Interviewer: The target is a bacterial DUF6984 domain-containing protein: MELNRKPTNQEVKLITLLLDKSGLSFPDDWYKKLLVCQINDGEMRSLHLFPEGKIIENRSFGEQISEYQFKDSDGVDVIVSLNIDDNGELFELDIWKTNFEKLIQLPD

The starting binder is a nanobody: EVQLVESGGGLVQPGGSLTLSCAASGSTSGIGYMAWYRQAPGKKRELVAGIGSGDKAHYMDSVKGRFTISRDNAKNSVYLQMNSLRAEDTAVYYCAAFVRSYGRELYWGQGTLVTVSS

The predicted pose of the binder on its target:
């Protein structure tokens, strides 16, 4: 696994957008203790999400709660999903650049 | 491991229709996205259509309005309905599955040939 870190401002903004689209309620301070780990996916920049700074193994995918699509700087479509685990906790930010190349820029 | 088996390819006249099917087997519970790609001779493999676990679909511009991707999670299958086929749709069509695991794994089928010719 990659080194666990605090999310960048761009990552927080993207997750916030996806949380808003989900219609689900999360604490206002969800981001303050969140740790992330970048998934080794060819630099498409998907993230494992660790709410409350807790690195817990054996978490299982629960469901996708929202999805967002944007175009990267090279015009290639990118699909982003926000996933929760089977306990309802933030689990994964899944980023798929549709030509499998590295992501150039997260949306502003 | 996930195995993908495509079917439904064949020879069809311009303006015709085909339905492609892809059945997934093995460790299918971790499959997130499923998609159809195609590769014409001498060209790079390109995304045709994709569908996430939430059933939202994505299409390349040239097939939008003509092709429909759908997913049956109970059968672990994905379908591509191709209408108003054109000669430029001639290609080998590949099913792909993106599995949520360590390092995020991508699996491919062997492909099914679609030929659009008068």
């Amino acid at each position: 696994m990659e080194l666990n870190r605090k999310p960048t401002n761009q990552e927080v903004k993207l997750i916030t957008l996806l949380l808003d689209k989900s219609g689900l309620s999360f604490p206002d301070d969800w981001y303050k203790k969140l740790l992330v780990c970048q998934i080794n996916d060819g630099e498409m920049r998907s993230l494992h999400l660790f709410p409350e700074g807790k690195i817990i193994e054996n978490r299982s995918f629960g469901e996708q709660i929202s999805e967002y699509q944007f175009k990267d700087s090279d015009g290639v479509d990118v699909i982003v999903s926000l996933n929760i685990d089977d306990n309802g906790e933030l689990f994964e930010l899944d980023i798929w650049k549709t030509n499998f190349e590295k992501l150039i820029q997260l949306p502003d | 491991e996930v195995q993908l088996v495509e079917s439904g390819g064949g020879l069809v006249q311009p303006g015709g229709s085909l339905t492609l099917s892809c059945a997934a087997s093995g460790s299918t519970s971790g499959i997130g996205y499923m998609a159809w790609y195609r590769q014409a001779p001498g060209k790079k493999r390109e995304l045709v259509a994709g569908i996430g676990s939430g059933d939202k679909a994505h299409y390349m511009d040239s097939v939008k309005g003509r092709f429909t991707i759908s997913r049956d999670n109970a059968k672990n299958s994905v379908y591509l309905q191709m209408n108003s086929l054109r000669a430029e749709d001639t290609a080998v069509y590949y099913c792909a599955a993106f599995v949520r695991s360590y390092g995020r794994e991508l699996y491919w089928g062997q492909g099914t040939l679609v030929t659009v010719s008068s």

With each chain numbered sequentially, how does it sit?

Designer: All structures and binding outcomes here are computed, not measured. Binder Y33, A35, Y37, L47 and F98 surround target W96, while binder Y37, F98, L106 and W108 cover target F100. In CDR3, R104 forms a salt bridge with target D94.

Interviewer: Binder G54 grazes target Q64, and binder F98 lies against target W96 and F100. Would G54S/F98R hurt the grip?

Designer: No, predicted binding holds about steady, so the start remains our template. The serine hydrogen-bonds to target E67. The arginine pairs with target D41 and D94 but takes over binder R104's bond to target S46, so gains may offset losses.

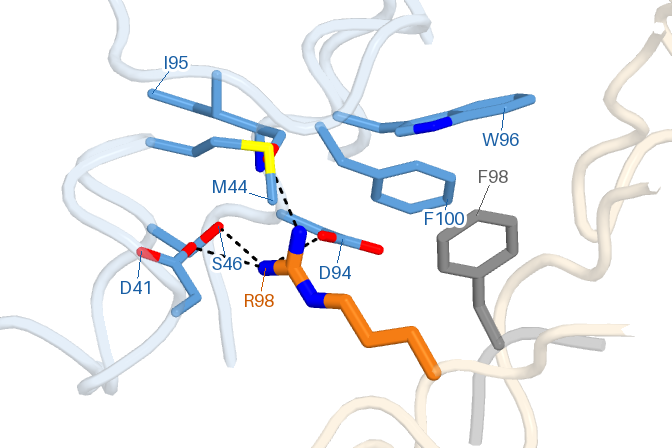
F98R, old side chain gray and new orange, with target D41, S46, D94 and W96 in blue. Throughout, dashed lines are the polar contacts of just the one model drawn; a bond that most other predictions lack is treated as absent in the text.

Interviewer: Besides its salt bridge, binder R104 hydrogen-bonds to target S46 and the I95 backbone. How does R104Y look?

Designer: Poor; predicted binding deteriorates. No reliable pose emerges, but tyrosine presumably cannot replace the positive charge beside target D94.

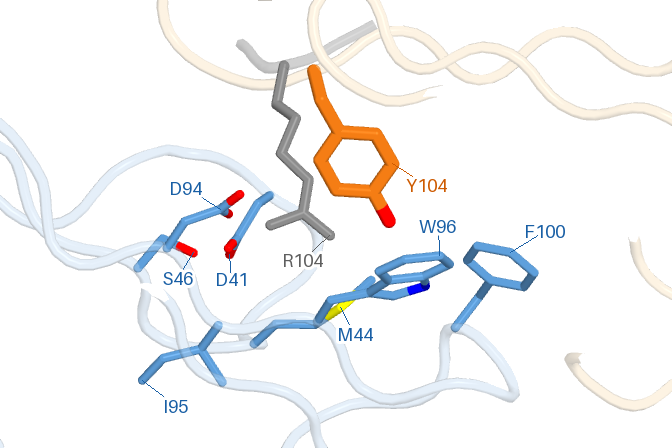
R104Y with target S46, D94 and I95.

Interviewer: Binder R100 rests on target F61 and E92, and binder F98 on the target's aromatic pair, W96 and F100. What happens to affinity with F98M/R100D?

Designer: It is predicted to fall. The pose is uncertain, though aspartate near target E92 could be repelled.

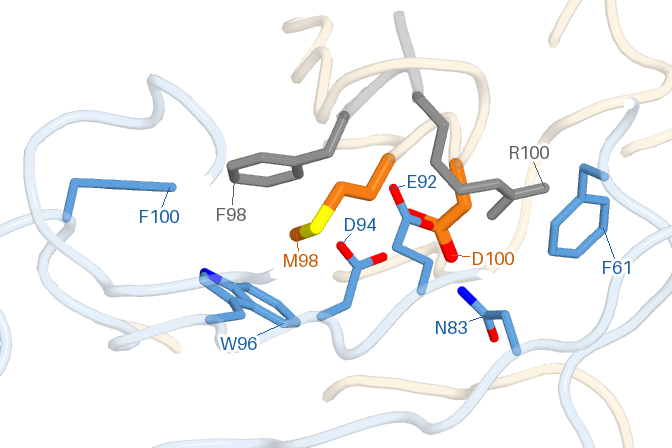
F98M/R100D with target F61, E92, W96 and F100.

Interviewer: Binder K56 leans on target E67, and binder F98 on that aromatic pair. Does K56T/F98R improve affinity?

Designer: No, modelled affinity is about level. Threonine hardly reaches target E67, and arginine bridges to target D41 and D94. Binder R104 again loses its bond to target S46, suggesting the arginines compete.

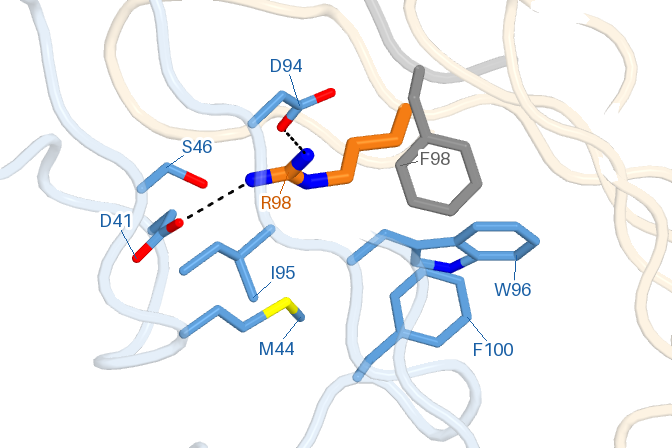
F98R with target D41, S46 and D94.

Interviewer: Binder Y33 touches target I79 and W96 and hydrogen-bonds to S81; binder G103 skims target N40. What happens with Y33W/G103T?

Designer: Binding is expected to stay put. Tryptophan keeps the packing and bonds to target D94 instead, apparently an even trade, while threonine remains peripheral.

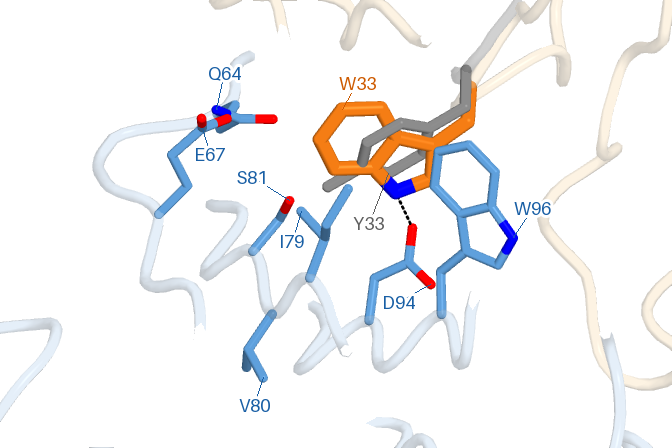
Y33W with target I79, S81, D94 and W96.

Interviewer: Binder R100 meets target F61 and E92, while binder S101 has no stable partner. Evaluate R100V/S101G.

Designer: Predicted affinity increases, and this candidate becomes the template. Valine nestles among target F61, N83, F91 and E92, and the glycine backbone bonds to E92. A compact side chain beside a flexible residue may seat CDR3 better, although several contacts with target W96 disappear.

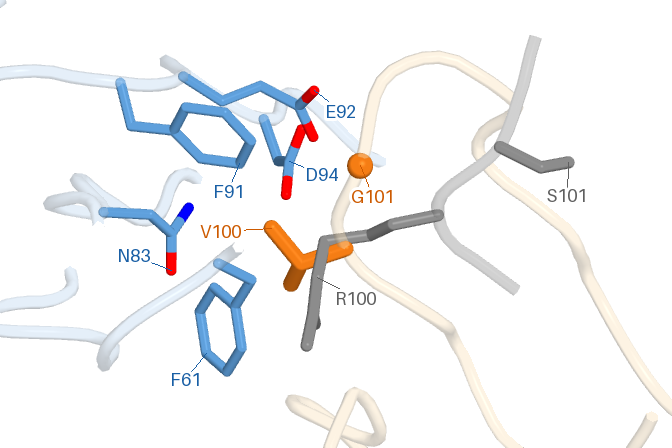
R100V/S101G with target F61, N83, F91 and E92.

Interviewer: Binder Y33 now rests only on target I79. Would Y33W weaken binding?

Designer: No, computed binding is much the same. Tryptophan covers the same residue, so the larger ring seems to add little.

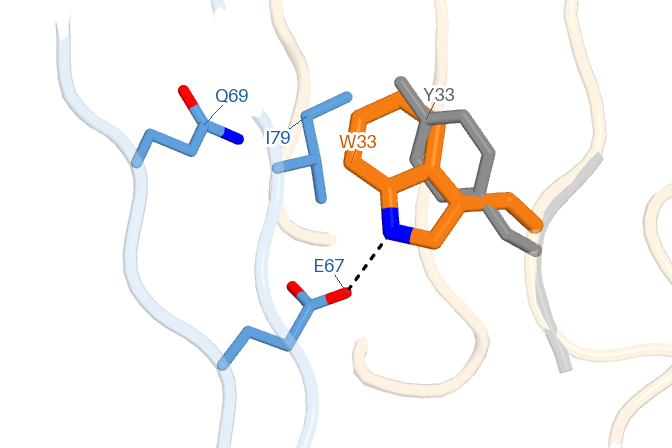
Y33W with target E67, Q69 and I79.

Interviewer: In CDR2, G52 brushes target E67, and binder H58 lies on target Q69 and I79. How does G52Y/H58W look?

Designer: Poor; modelled binding weakens. Tyrosine reaches target Q64 and S81, while tryptophan bonds to target Q69 and adds packing against D77. These added contacts don't explain the decline, and neither swap can be singled out.

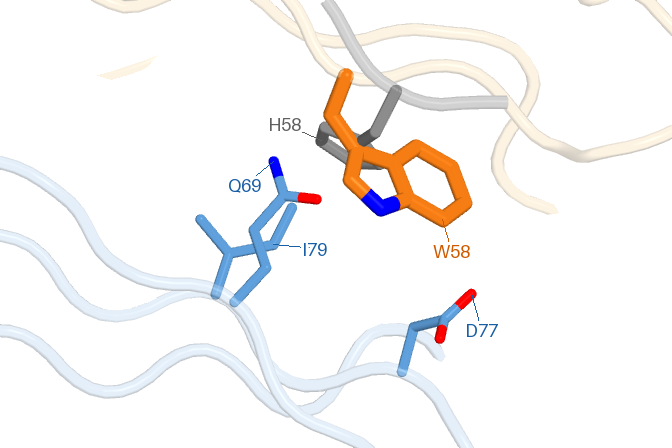
H58W with target Q69, D77 and I79.

Interviewer: Binder G101 bonds through its backbone to target E92. What happens to affinity with G101A?

Designer: Predicted affinity falls. That bond disappears, and binder R104 loses its salt bridge to target D94 and its packing against I39 and S46. Glycine probably permits a loop shape that even a methyl group disturbs.

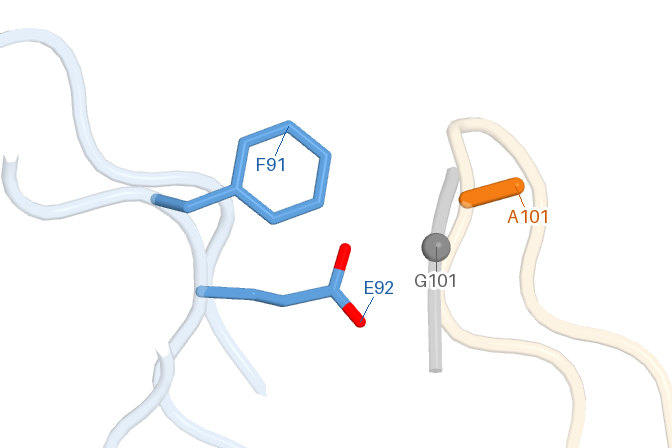
G101A with target F91 and E92.

Interviewer: Binder G52 scarcely reaches target E67. Does G52L improve affinity?

Designer: Yes, predicted affinity improves greatly, making this the template. Leucine settles against target E67, and binder S53 gains hydrogen bonds to target Q64 and E67, although binder G101 lets go of target E92. Leucine may fill a gap and position its neighbor; the earlier tyrosine lies elsewhere.

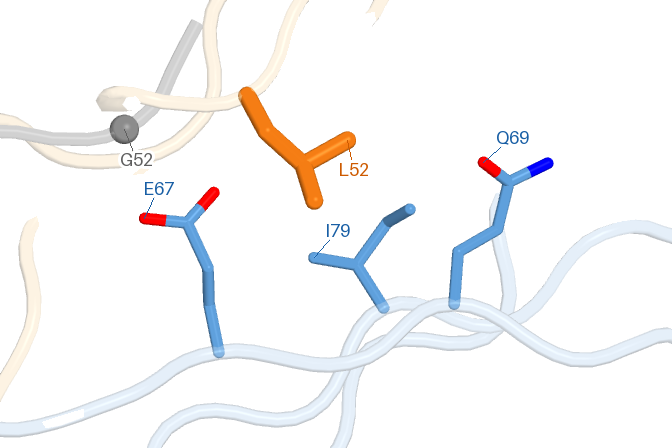
G52L with target E67, Q69 and I79.

Interviewer: Binder S53 bonds to target Q64 and E67, while binder K56 now grazes target Q69. What happens with S53P/K56S?

Designer: Binding is expected to drop sharply. Proline merely touches target Q64, having neither a hydroxyl nor a backbone NH to donate. Binder S56 picks up bonds to target E67, apparently without compensating.

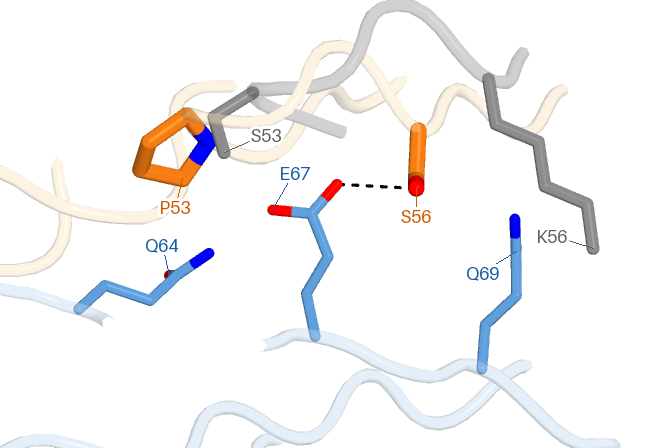
S53P/K56S with target Q64, E67 and Q69.

Interviewer: Binder H58 touches target Q69 and bonds to D77; binder Y102 lies against target F61 and bonds to its backbone. Evaluate H58N/Y102A.

Designer: There is no discernible effect on predicted affinity. Asparagine reproduces histidine's contacts. Alanine gives up target F61, while binder V100 gains target S81, perhaps cushioning the loss.

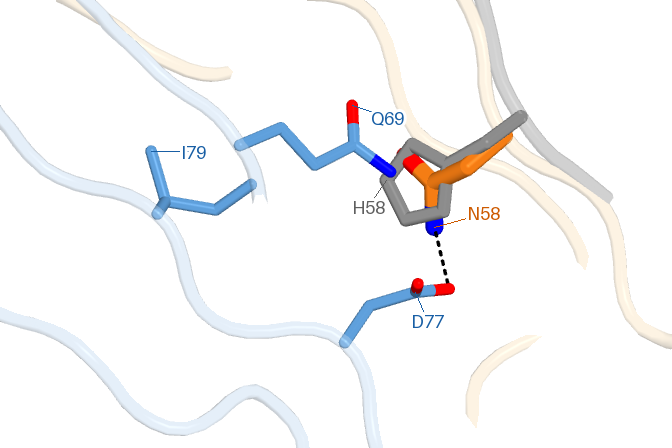
H58N with target Q69, D77 and I79.

Interviewer: Back to binder S53, bonded to target Q64 and E67. Would S53P alone hurt the grip?

Designer: Yes, modelled binding weakens greatly. Proline contacts target Q64 without those bonds, and binder H58 loses target D77. This isolates the proline as sufficient for the damage, probably by disrupting CDR2's polar network.

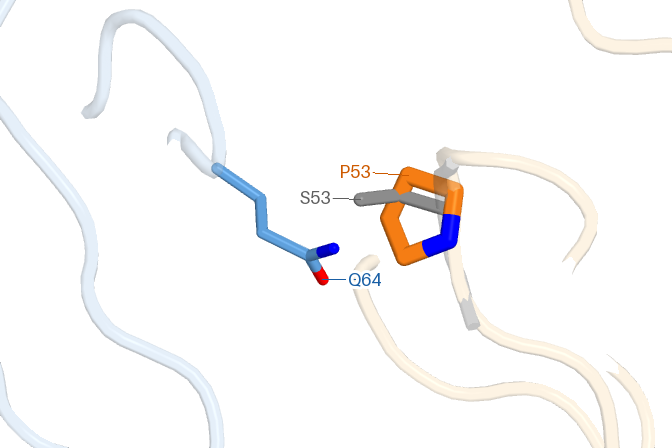
S53P with target Q64, the old binder laid onto the new pose.

Interviewer: Binder L106 spans target W96 and F100, and binder S53 holds target Q64 and E67. How does S53P/L106M look?

Designer: Very poor; predicted binding deteriorates sharply. Methionine retains only target F100, and proline again forfeits the serine's bonds, which could account for the result alone.

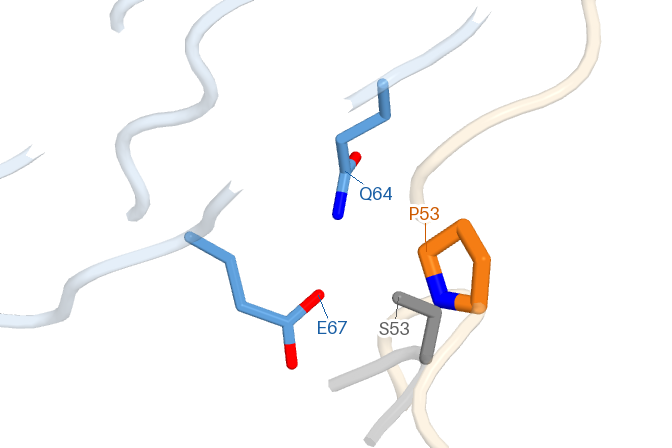
S53P with target Q64 and E67.

Interviewer: Binder F98 still sits against target W96 and F100. What happens to affinity with F98R alone?

Designer: Computed affinity falls. Arginine pairs with target D94 and keeps W96 but leaves F100, while binder R104 loses packing against target D41 and S46. Candidates with this swap are roughly neutral on the starting design, so its cost may depend on the surroundings.

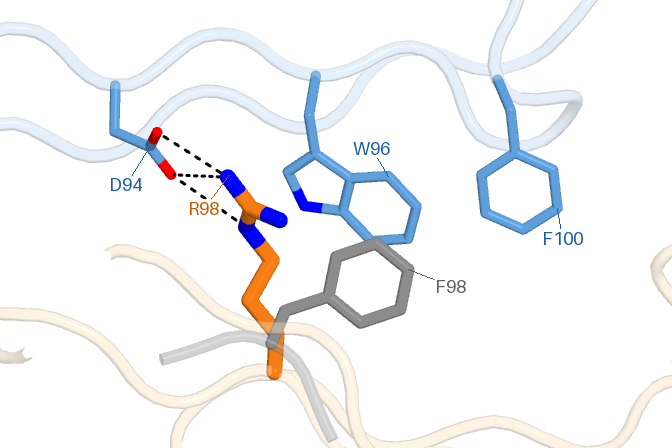
F98R with target D94, W96 and F100.

Interviewer: With binder K56 skimming target Q69 and binder F98 on the aromatic pair, does K56S/F98R improve affinity?

Designer: No, predicted affinity drops. Serine finds no lasting partner, arginine again trades target F100 for D94, and binder R104 loses its bond to target I95. The new arginine is the likelier cause, given its effect alone.

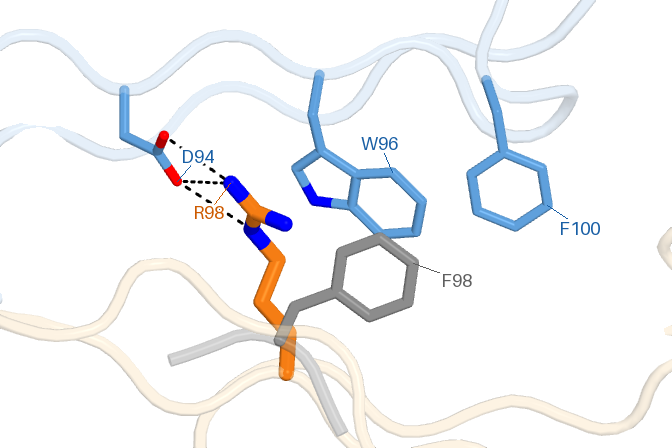
F98R beside target D94, W96 and F100.

Interviewer: Binder F98 contacts the aromatic pair, and binder Y102 holds target F61. What happens with F98M/Y102A?

Designer: Binding is expected to fall steeply. Methionine touches target D94 and W96 but misses F100, alanine makes no stable contact, and binder S53 loses its bonds to target E67. Since Y102A is tolerated alongside H58N, suspicion falls on methionine or the combination.

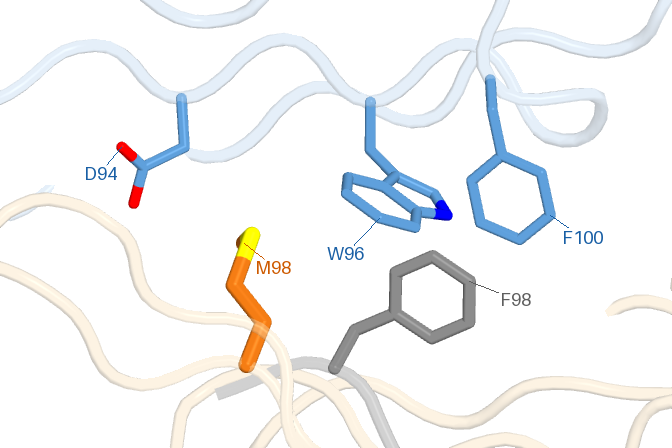
F98M with target D94, W96 and F100.

Interviewer: Which design comes out best overall?

Designer: The one carrying G52L/R100V/S101G, predicted to bind far better than the start, with a confidently modelled interface: EVQLVESGGGLVQPGGSLTLSCAASGSTSGIGYMAWYRQAPGKKRELVAGILSGDKAHYMDSVKGRFTISRDNAKNSVYLQMNSLRAEDTAVYYCAAFVVGYGRELYWGQGTLVTVSS

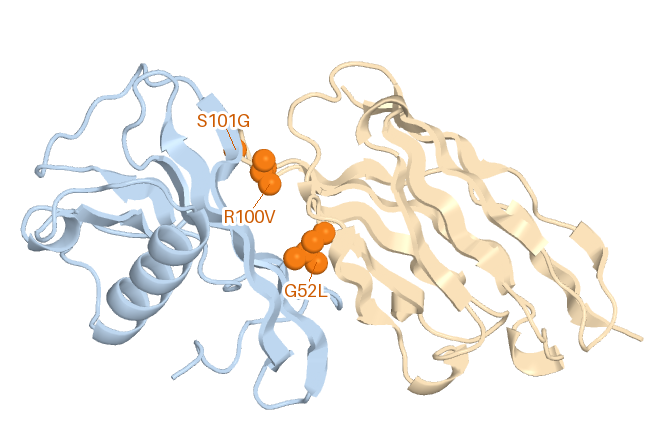
The final complex, target pale blue and binder pale orange, with the G52L/R100V/S101G changes as orange spheres.

Interviewer: What does this target want from a binder?

Designer: The predictions favor hydrophobic cover for target W96 and F100, supplied by binder F98 and L106, with Y37 and W108 helping on the latter. They favor arginine at binder 104, facing target D41 and D94, and compact valine with flexible glycine at binder 100 and 101. In CDR2, they favor leucine at 52 against target E67, beside a serine at 53 that bonds to target Q64 and E67.

Binder 33 accepts either tyrosine or tryptophan, and H58N/Y102A is tolerated. The predictions argue against proline at binder 53, alanine at 101, tyrosine at 104 and the bulky G52Y/H58W pair, and they show no benefit from trading the aromatic ring at 98 for another salt bridge.